Target, acyl carrier protein from Salinibacterium sp. (possibly one domain of it): MEQSEFIRLIAEILEVDADTVTAESLLDDLDWDSMSNLSFIAELDDTFGITVTSDELANASTVADLFALTTRGGA
Starting binder, a 92-residue minibinder and the first parent: SSEVFEFVEEFREKFDEILERGEYFSEKELEQLRSIKDQFEDYLDEIERIKDEEERERKLERFLRRFFRDPRVRRLIFKYLDKYEEKEEENQ

In silico complex, binder last:
């Protein structure tokens, strides 16, 4: 998945314009919450077959941190 | 409020029932189930701490919308519910 496509996904989960989201955006500044995490878990499972844990999500601070989770198992 | 809490408690009970039959699922599936539960509980805990009733109601409406009408979340939940029911039938 390209980073621009990933940013669009994050914006869709947040229900905001993609123009307001960058890889460097802080999740705390974007109102990213536990339901956002749940939607993200569901999308990664559906699209990539990737399983993420609550600890991994808790350790993510930026959109780039979430993006890294999409590539950790794929090589 | 009490109707919403009653629904939430029934969901919690069902999800706990599913997790009690952990032998039905792979280790990876159990990891995902625990992560789903953690997020669900964290969100409900946040809602219960909100003092402004209008803000609390908006957050609760968002929960219901995301949980029951978001096709991604719905597909994820039904994947596990369907597997649990299938295993229960096999274990008669």
């Amino acid at each position: 998945m390209e980073q621009s496509e990933f940013i669009r996904l994050i914006a869709e989960i947040l229900e905001v314009d993609a123009d307001t989201v960058t890889a460097e955006s802080l999740l705390d500044d974007l109102d990213w919450d536990s339901m956002s995490n749940l939607s993200f878990i569901a999308e990664l499972d559906d699209t990539f077959g990737i399983t993420v844990t609550s600890d991994e999500l808790a350790n993510a601070s930026t959109v780039a941190d979430l993006f890294a989770l999409t590539t950790r198992g794929g090589a | 409020s009490s109707e919403v809490f009653e629904f939430v408690e029934e969901f919690r009970e069902k999800f706990d029932e599913i997790l009690e039959r952990g032998e039905y699922f792979s280790e990876k599936e159990l990891e995902q189930l625990r992560s789903i539960k953690d997020q669900f509980e964290d969100y409900l805990d946040e809602i219960e701490r909100i003092k402004d009733e209008e803000e609390r109601e908006r957050k609760l409406e968002r929960f219901l919308r995301r949980f029951f009408r978001d096709p991604r979340v719905r597909r994820l939940i039904f994947k596990y519910l369907d597997k649990y029911e299938e295993k229960e039938e096999e274990n008669q």
Every effect on binding described here is a computed prediction, taken from how a structure prediction model scored the interface, and the structures are models too; nothing was measured.

The first mutant carried the edits D42E and R66M, and it ranked far below the parent, which was kept. In the parent, D42 on binder helix 2 made only marginal contact with target S34. R66 on helix 3 did much more: it hydrogen-bonded to the backbone of target I13 and to target S39, and lay against target M35. The mutant could not be placed on the target with confidence, so its new contacts cannot be read. Methionine can still sit beside M35 but brings neither charge nor hydrogen bonds, which may explain the drop, although D42E cannot be excluded.

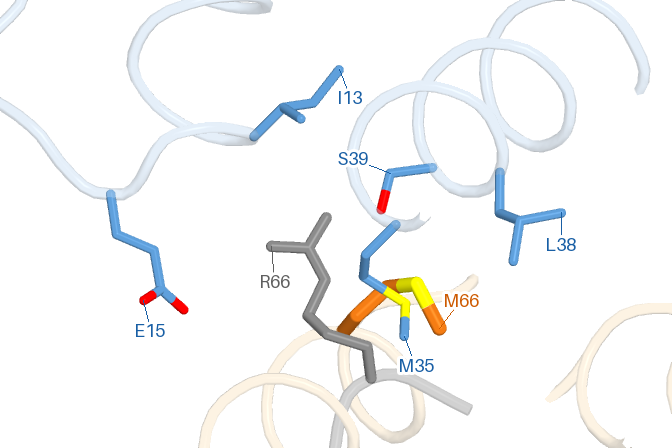
Close-up of R66M, with the old side chain in gray, the new one in orange and target residues I13, E15, M35, L38 and S39 in blue. Each close-up shows one of several predicted models, with close polar atoms joined by dashes; the text goes by what most predictions agree on, which may be fewer bonds.

The next mutant combined F63H, F67Y and L76Y, and was strongly disfavored by the calculation; the parent stayed. The direct contacts hardly suffered. H63 on helix 3 still packed on target M35, Y67 on the same helix kept target L38 and added M35, and Y76 on helix 4 kept target A42 and D45 and added I41. Elsewhere, binder S35 lost its hydrogen bond to the backbone of target V52, and binder D38 lost its hydrogen bond to target S54. All three edits put polar groups where plain hydrophobic side chains had met the target, a likely handicap, but the edits cannot be separated.

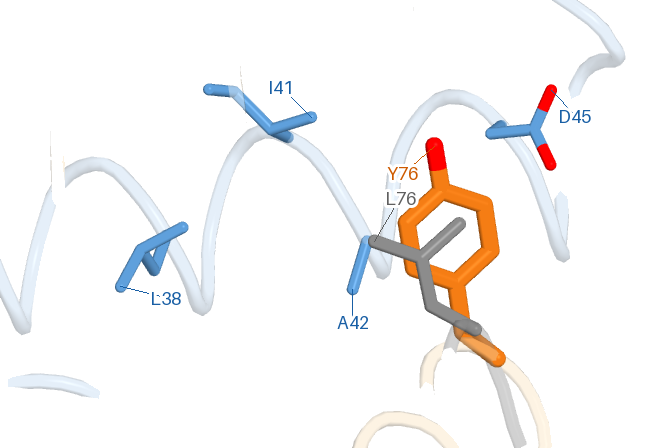
Close-up of L76Y with target residues L38, I41, A42 and D45.

S35A and R74T were tested together, and the pair outperformed the parent in silico, so both edits were carried forward. S35, on helix 2, had hydrogen-bonded to the backbone of target V52 and S54; A35 only grazed those two residues and I41. Residue 74, on helix 4, had no steady target contact before or after. In the new model, binder R62 formed a salt bridge with target D31 and L76 reached target I41, while binder Q39 lost its hydrogen bond to S54. Alanine has no polar group to satisfy, so a small, nonpolar side chain may simply suit this spot better than the serine did.

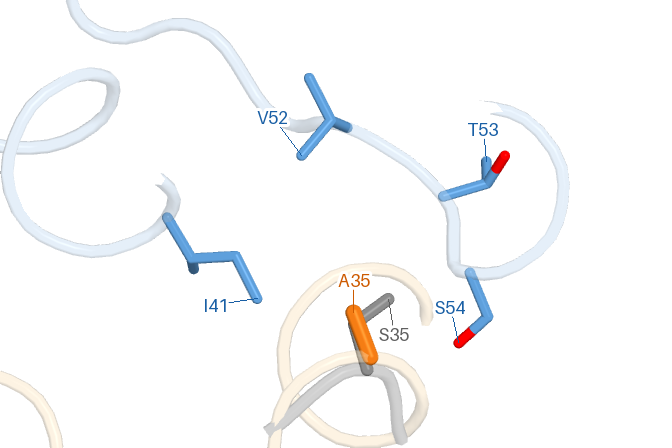
Close-up of S35A with target residues I41, V52, T53 and S54.

On this new parent, D38E and R66H were introduced together, and predicted binding was greatly reduced. Neither edit was kept. D38 on helix 2 had packed on target S54 and hydrogen-bonded to it. R66 now made a salt bridge with target D33, a hydrogen bond to target S36, and packing contacts with I13 and M35. No trustworthy placement emerged for the mutant, so the fate of these contacts is unknown. Glutamate keeps the charge of aspartate but is longer, and histidine is a much weaker positive partner than arginine; either change could have contributed.

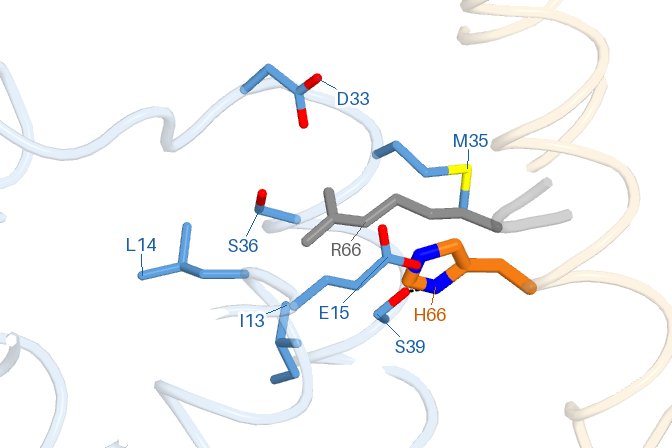
Close-up of R66H with target residues I13, L14, E15, D33, M35, S36 and S39.

The mutant with E31L, A35M and R66N was predicted to bind more weakly than the parent, and was set aside. On helix 2, E31 had packed on target T53, whereas L31 had no steady contact. M35 of the binder gained a good deal, packing on target I41, V52, T53 and S54. N66 kept only its contact with target M35, losing the salt bridge to D33 and the hydrogen bond to S36. Binder D38 also let go of target S54, and R62 lost its salt bridge with D31. The extra methionine packing evidently did not make up for the rest, and the loss of charge at position 66 is one plausible cost.

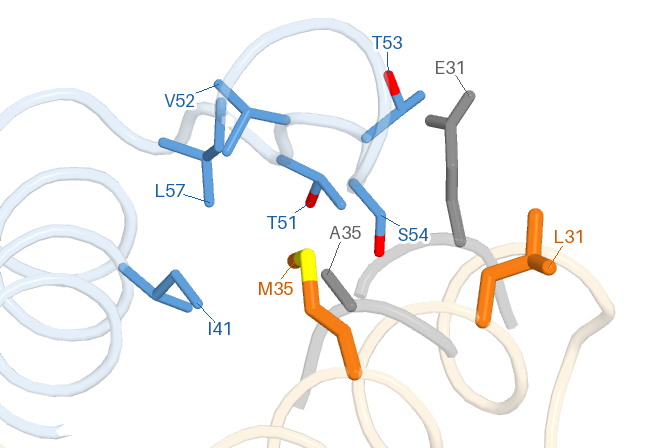
Close-up of A35M and E31L with target residues I41, T51, V52, T53, S54 and L57.

With R34K, F63T and R65I, predicted binding was essentially unchanged, and the parent was retained. K34 on helix 2 brushed target S54 just as R34 had. T63 still packed on target M35, despite being much smaller than phenylalanine. The clearest loss was at residue 65 on helix 3, where arginine had packed on target E15 and formed a salt bridge with it, and isoleucine made no steady contact. Binder R62 lost its salt bridge with D31 as well, while Q39 gained packing on target S34 and L57. The E15 salt bridge therefore seems to have been worth little, or its loss was offset elsewhere.

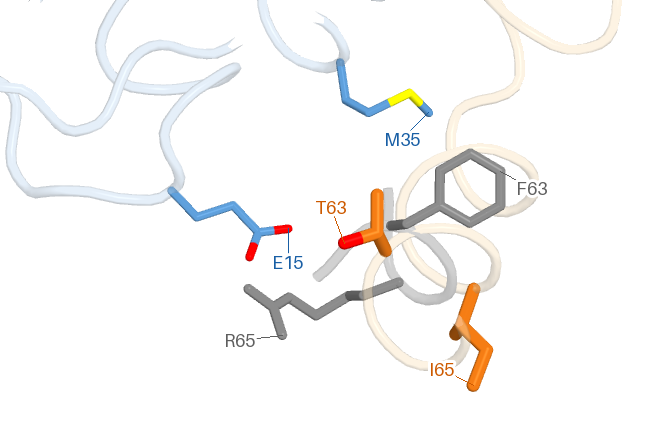
Close-up of F63T and R65I with target residues E15 and M35.

K28N, Q32F and D38S, all on helix 2, made a mutant that ranked far lower than the parent and was dropped. In the parent, K28 was only in light contact with target T51, Q32 packed on target I41 and D45, and D38 held target S54 by packing and a hydrogen bond. The model gave no reliable position for the mutant. Phenylalanine offers nothing polar to the acid D45, and serine lacks the charge of D38, so there are at least two candidate causes and no way to choose between them here.

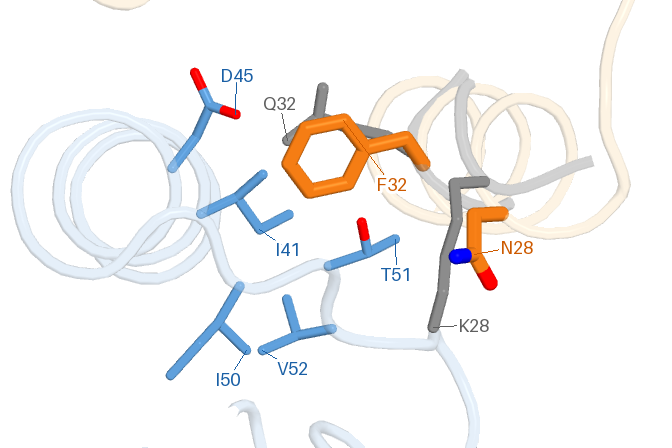
Close-up of Q32F and K28N with target residues I41, D45, I50, T51 and V52.

Next came E31F with A35S, the latter restoring the residue of the starting design. The calculation strongly disfavored the pair, and the parent stood. S35 recovered its hydrogen bonds to the backbone of target V52 and S54 and packed on T53, yet this did not rescue the mutant. F31 only skimmed target T51, where E31 had packed on T53. Binder Q32 lost its contact with I41, and R62 its salt bridge with D31. A large aromatic ring beside polar threonines is a plausible liability, though the serine may have shared in the loss.

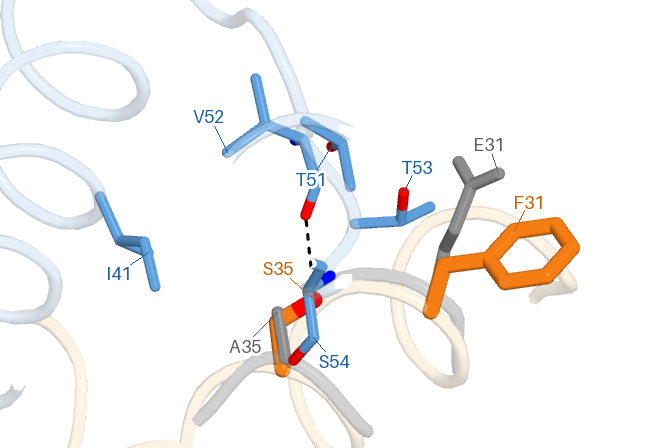
Close-up of A35S and E31F with target residues I41, T51, V52, T53 and S54.

R62I and L76Y together underperformed the parent by a wide margin in silico, and neither was adopted. R62 on helix 3 had formed a salt bridge with target D31; I62 had no steady contact at all. On helix 4, Y76 kept target A42 and D45 but lost I41. Some contacts were gained, with binder K28 packing on target T51, and Q39 and Y43 both packing on S34. Isoleucine cannot pair with an acid, which probably hurt, but the tyrosine was present too.

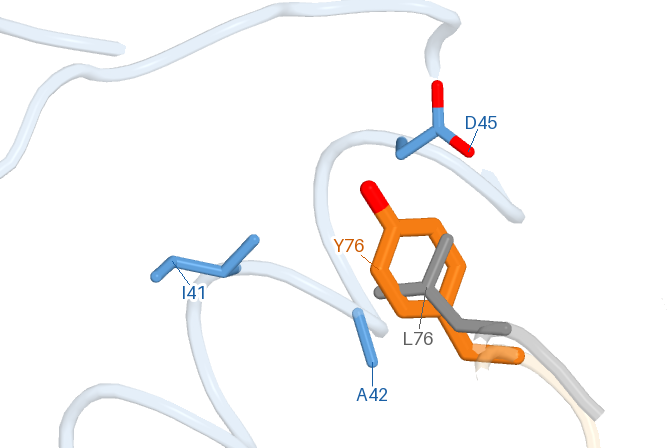
Close-up of L76Y with target residues I41, A42 and D45.

Three charge reversals on helix 2, E31K, D38R and E46R, were then made at once, and the mutant was predicted to bind far more weakly. The parent was unchanged. E31 had packed on target T53, D38 had packed on and hydrogen-bonded to target S54, and E46 had hydrogen-bonded to target S34 while lying near the like-charged D33. E46R might have been expected to ease that repulsion, but the mutant had no dependable pose in which to check. Replacing the short acid D38 with a long, basic arginine is a likely source of trouble, though not an isolated one.

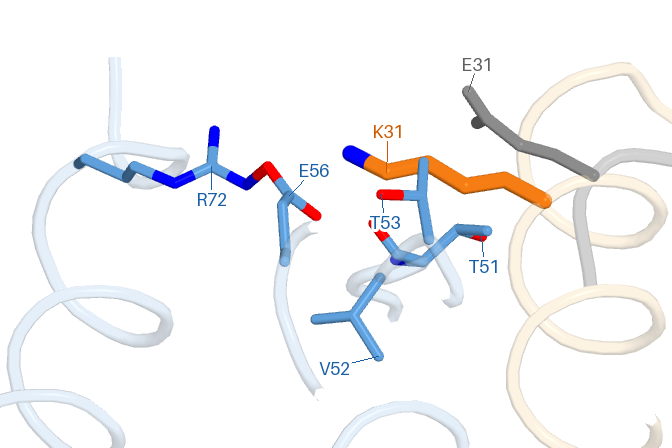
Close-up of E31K, with the mutant laid onto the parent's pose, and target residues T51, V52, T53, E56 and R72.

The mutant with K59R, R72I and R75H ranked lower than the parent and was not kept. K59 on helix 3 had only grazed target D31 and D33, and R75 on helix 4 had only grazed target D46; their replacements had no steady contact. R72, also on helix 4, had packed on target E43 and D46 and formed salt bridges with both. I72 still packed on them, and on A42, but without the charge pairing. An uncharged side chain between two acids is a reasonable explanation for the reduction, with the other two edits as possible contributors.

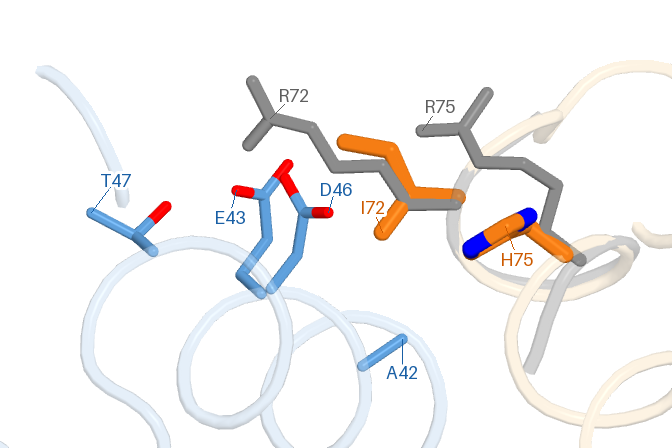
Close-up of R72I and R75H with target residues A42, E43, D46 and T47.

Q32H, V73A and I77V gave a mutant whose predicted binding was greatly reduced, so the parent remained in place. H32 on helix 2 packed on target D45 and T51 but gave up I41. On helix 4, V73 had packed on target L38 and S39, and A73 merely skirted M35, L38 and A42. Residue 77, farther along that helix, went from a light touch on L38 to no steady contact. Binder F67 gained packing on L38, and L76 lost D45. The smaller alanine plainly gave up hydrophobic contact, but whether that or the histidine dominated is not settled by this mutant.

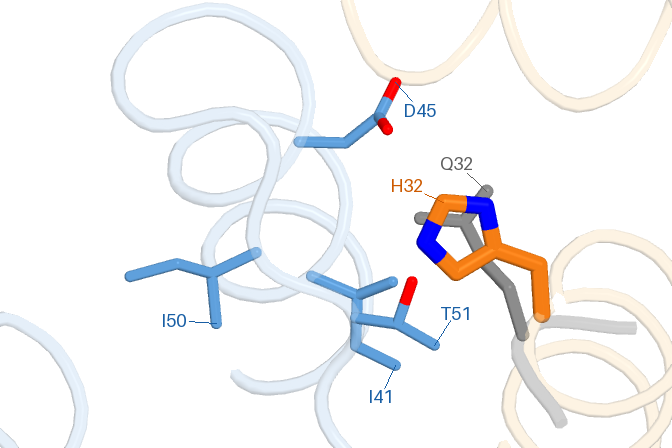
Close-up of Q32H with target residues I41, D45, I50 and T51.

Y43F, D70N and I77V were introduced together, and this mutant was favored over the parent; all three edits were carried forward. Y43 on helix 2 had packed on target M35, and its backbone had hydrogen-bonded to target S34; F43 only grazed S34. In the loop before helix 4, D70 had lightly touched target S39, and N70 hydrogen-bonded to it. V77 had no steady contact. Binder V73 gained packing on M35, while L76 lost its contact with D45 and K79 its salt bridge with D45. Trading an acid for a neutral amide against a strongly acidic target may have helped, but the three edits were not tested apart.

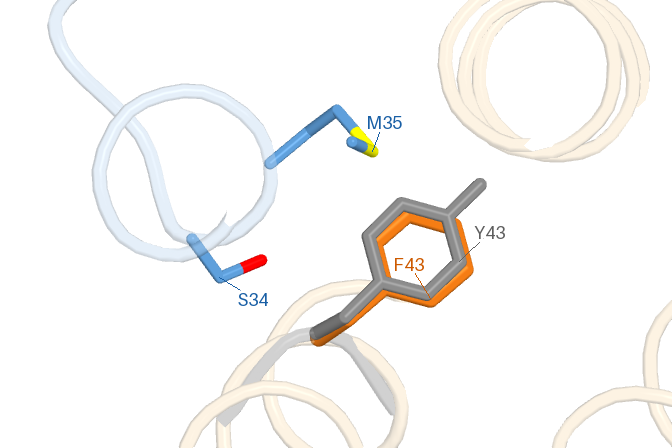
Close-up of Y43F with target residues S34 and M35.

Against this improved parent, Q32M and A35N were tried as a pair, and the mutant was predicted to bind more weakly. Both were discarded. Q32 had packed on target D45 and hydrogen-bonded to it; M32 packed on D45, I41 and T51 but made no hydrogen bond. N35 hydrogen-bonded to the backbone of target V52 and S54 and packed on T53, where A35 had only light contacts. Binder R66 even gained a hydrogen bond to the backbone of I13. The mutant thus had more contacts and a lower rank, perhaps because methionine offered D45 no polar partner.

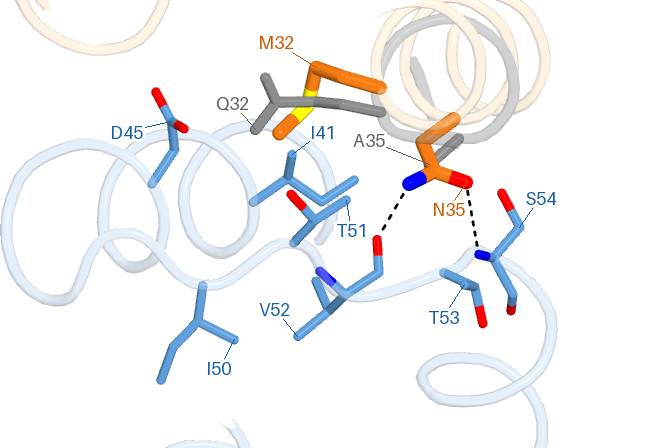
Close-up of A35N and Q32M with target residues I41, D45, I50, T51, V52, T53 and S54.

K28E and V73A left predicted binding about level with the parent, which was retained. K28 on helix 2 had hydrogen-bonded to the backbone of target G49 and packed on T51; E28 packed on T51 and hydrogen-bonded to it instead. On helix 4, V73 had packed on target M35, L38, S39 and A42, and A73 kept only faint contact with M35 and A42. Binder Q39 gained I41, and Q32 lost its packing on D45. The contacts alone do not show why so much lost packing at position 73 cost so little.

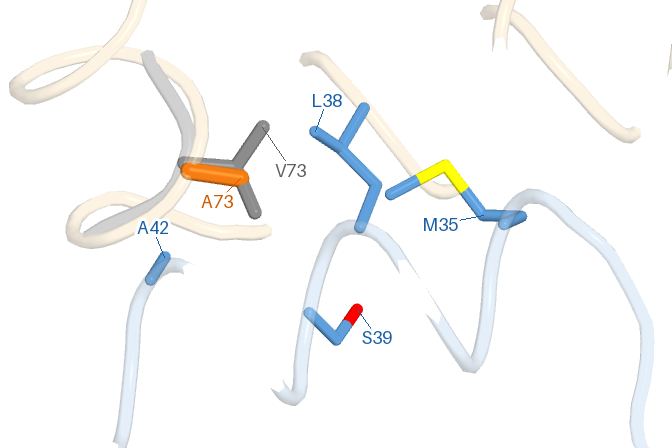
Close-up of V73A with target residues M35, L38, S39 and A42.

With I36V, R66K and L76Y, the mutant ranked far below the parent and was rejected. V36 on helix 2 still packed on target L38. K66 had no steady contact, whereas R66 had made a salt bridge with target D33, a hydrogen bond to S36 and packing on M35. Y76 gained target I41 and D45 while keeping A42. Binder K79 regained its salt bridge with D45, but F40 lost L38 and N70 its hydrogen bond to S39. Lysine carries the same charge as arginine but has fewer hydrogen-bonding groups, which may be why it did not stand in for it; the tyrosine is an equally open suspect.

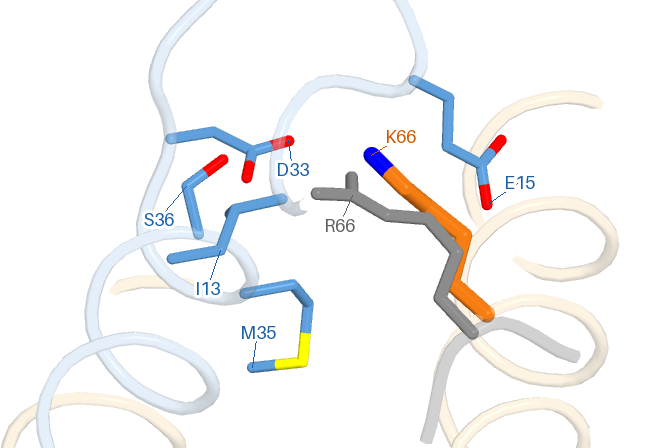
Close-up of R66K with target residues I13, E15, D33, M35 and S36.

The mutant with F25Y, K28E and R72K was scored as roughly equal to the parent, and did not replace it. Residue 25, in a loop, had no steady target contact with either side chain. E28 again exchanged the hydrogen bond to the backbone of G49 for one to T51. K72 on helix 4 kept everything R72 had done, packing on target E43 and D46 and forming salt bridges with both. That the positive charge was preserved probably explains why this exchange was tolerated.

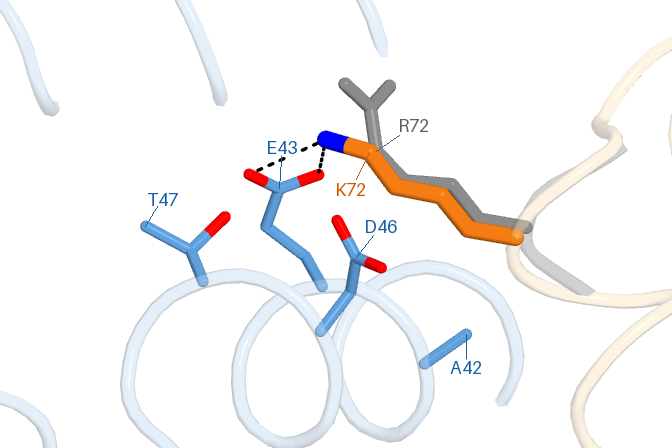
Close-up of R72K with target residues A42, E43, D46 and T47.

The best design overall was therefore the parent that these last mutants failed to displace. It differs from the starting binder by S35A, Y43F, D70N, R74T and I77V, and is predicted to rank far above it: SSEVFEFVEEFREKFDEILERGEYFSEKELEQLRAIKDQFEDFLDEIERIKDEEERERKLERFLRRFFRNPRVTRLVFKYLDKYEEKEEENQ

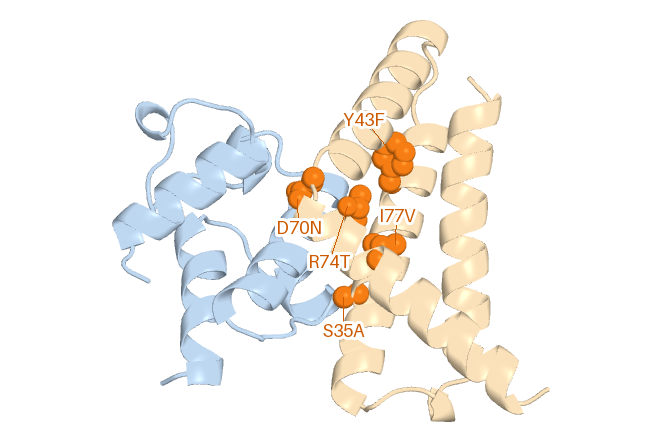
The whole final complex, with the target in pale blue, the binder in pale orange, and the side chains that differ from the start shown as orange spheres.

Taken together, the predictions favor a binder that sets basic side chains against the target's acids and hydrophobic ones against its M35, L38 and A42. On helix 3, arginine at 66 is the most consistent requirement: methionine, histidine, asparagine and lysine all ranked lower, though always alongside other edits. At 72 on helix 4, a positive charge facing E43 and D46 appears to be what matters, since lysine was tolerated and isoleucine came in a losing set. Not every salt bridge counted, as the one from R65 to E15 could be lost without a net penalty.

On helix 2, the predictions favor keeping aspartate at 38, next to S54; glutamate, serine and arginine each appeared in mutants that fell far behind. Glutamine at 32, beside D45, is also best left alone, given the failures with phenylalanine, histidine and methionine. Glutamate at 31 was never replaced successfully, whether by leucine, phenylalanine or lysine. Position 35 seems to want a small, nonpolar alanine, and additional contacts from methionine, serine or asparagine brought no predicted gain. Position 28 is more forgiving, as glutamate was twice accepted there.

For the hydrophobic contacts, leucine at 76 is preferred over tyrosine, which was present in three heavily disfavored mutants despite keeping or adding contacts. Positions 63 and 73 have some latitude: threonine and alanine, respectively, were each tolerated in one combination. Asparagine at 70, near S39, belongs to a favored set but was not tested alone. The things to avoid are losing the arginine at 66, altering the aspartate at 38, and judging an edit by its number of contacts, because several mutants gained contacts and still ranked lower.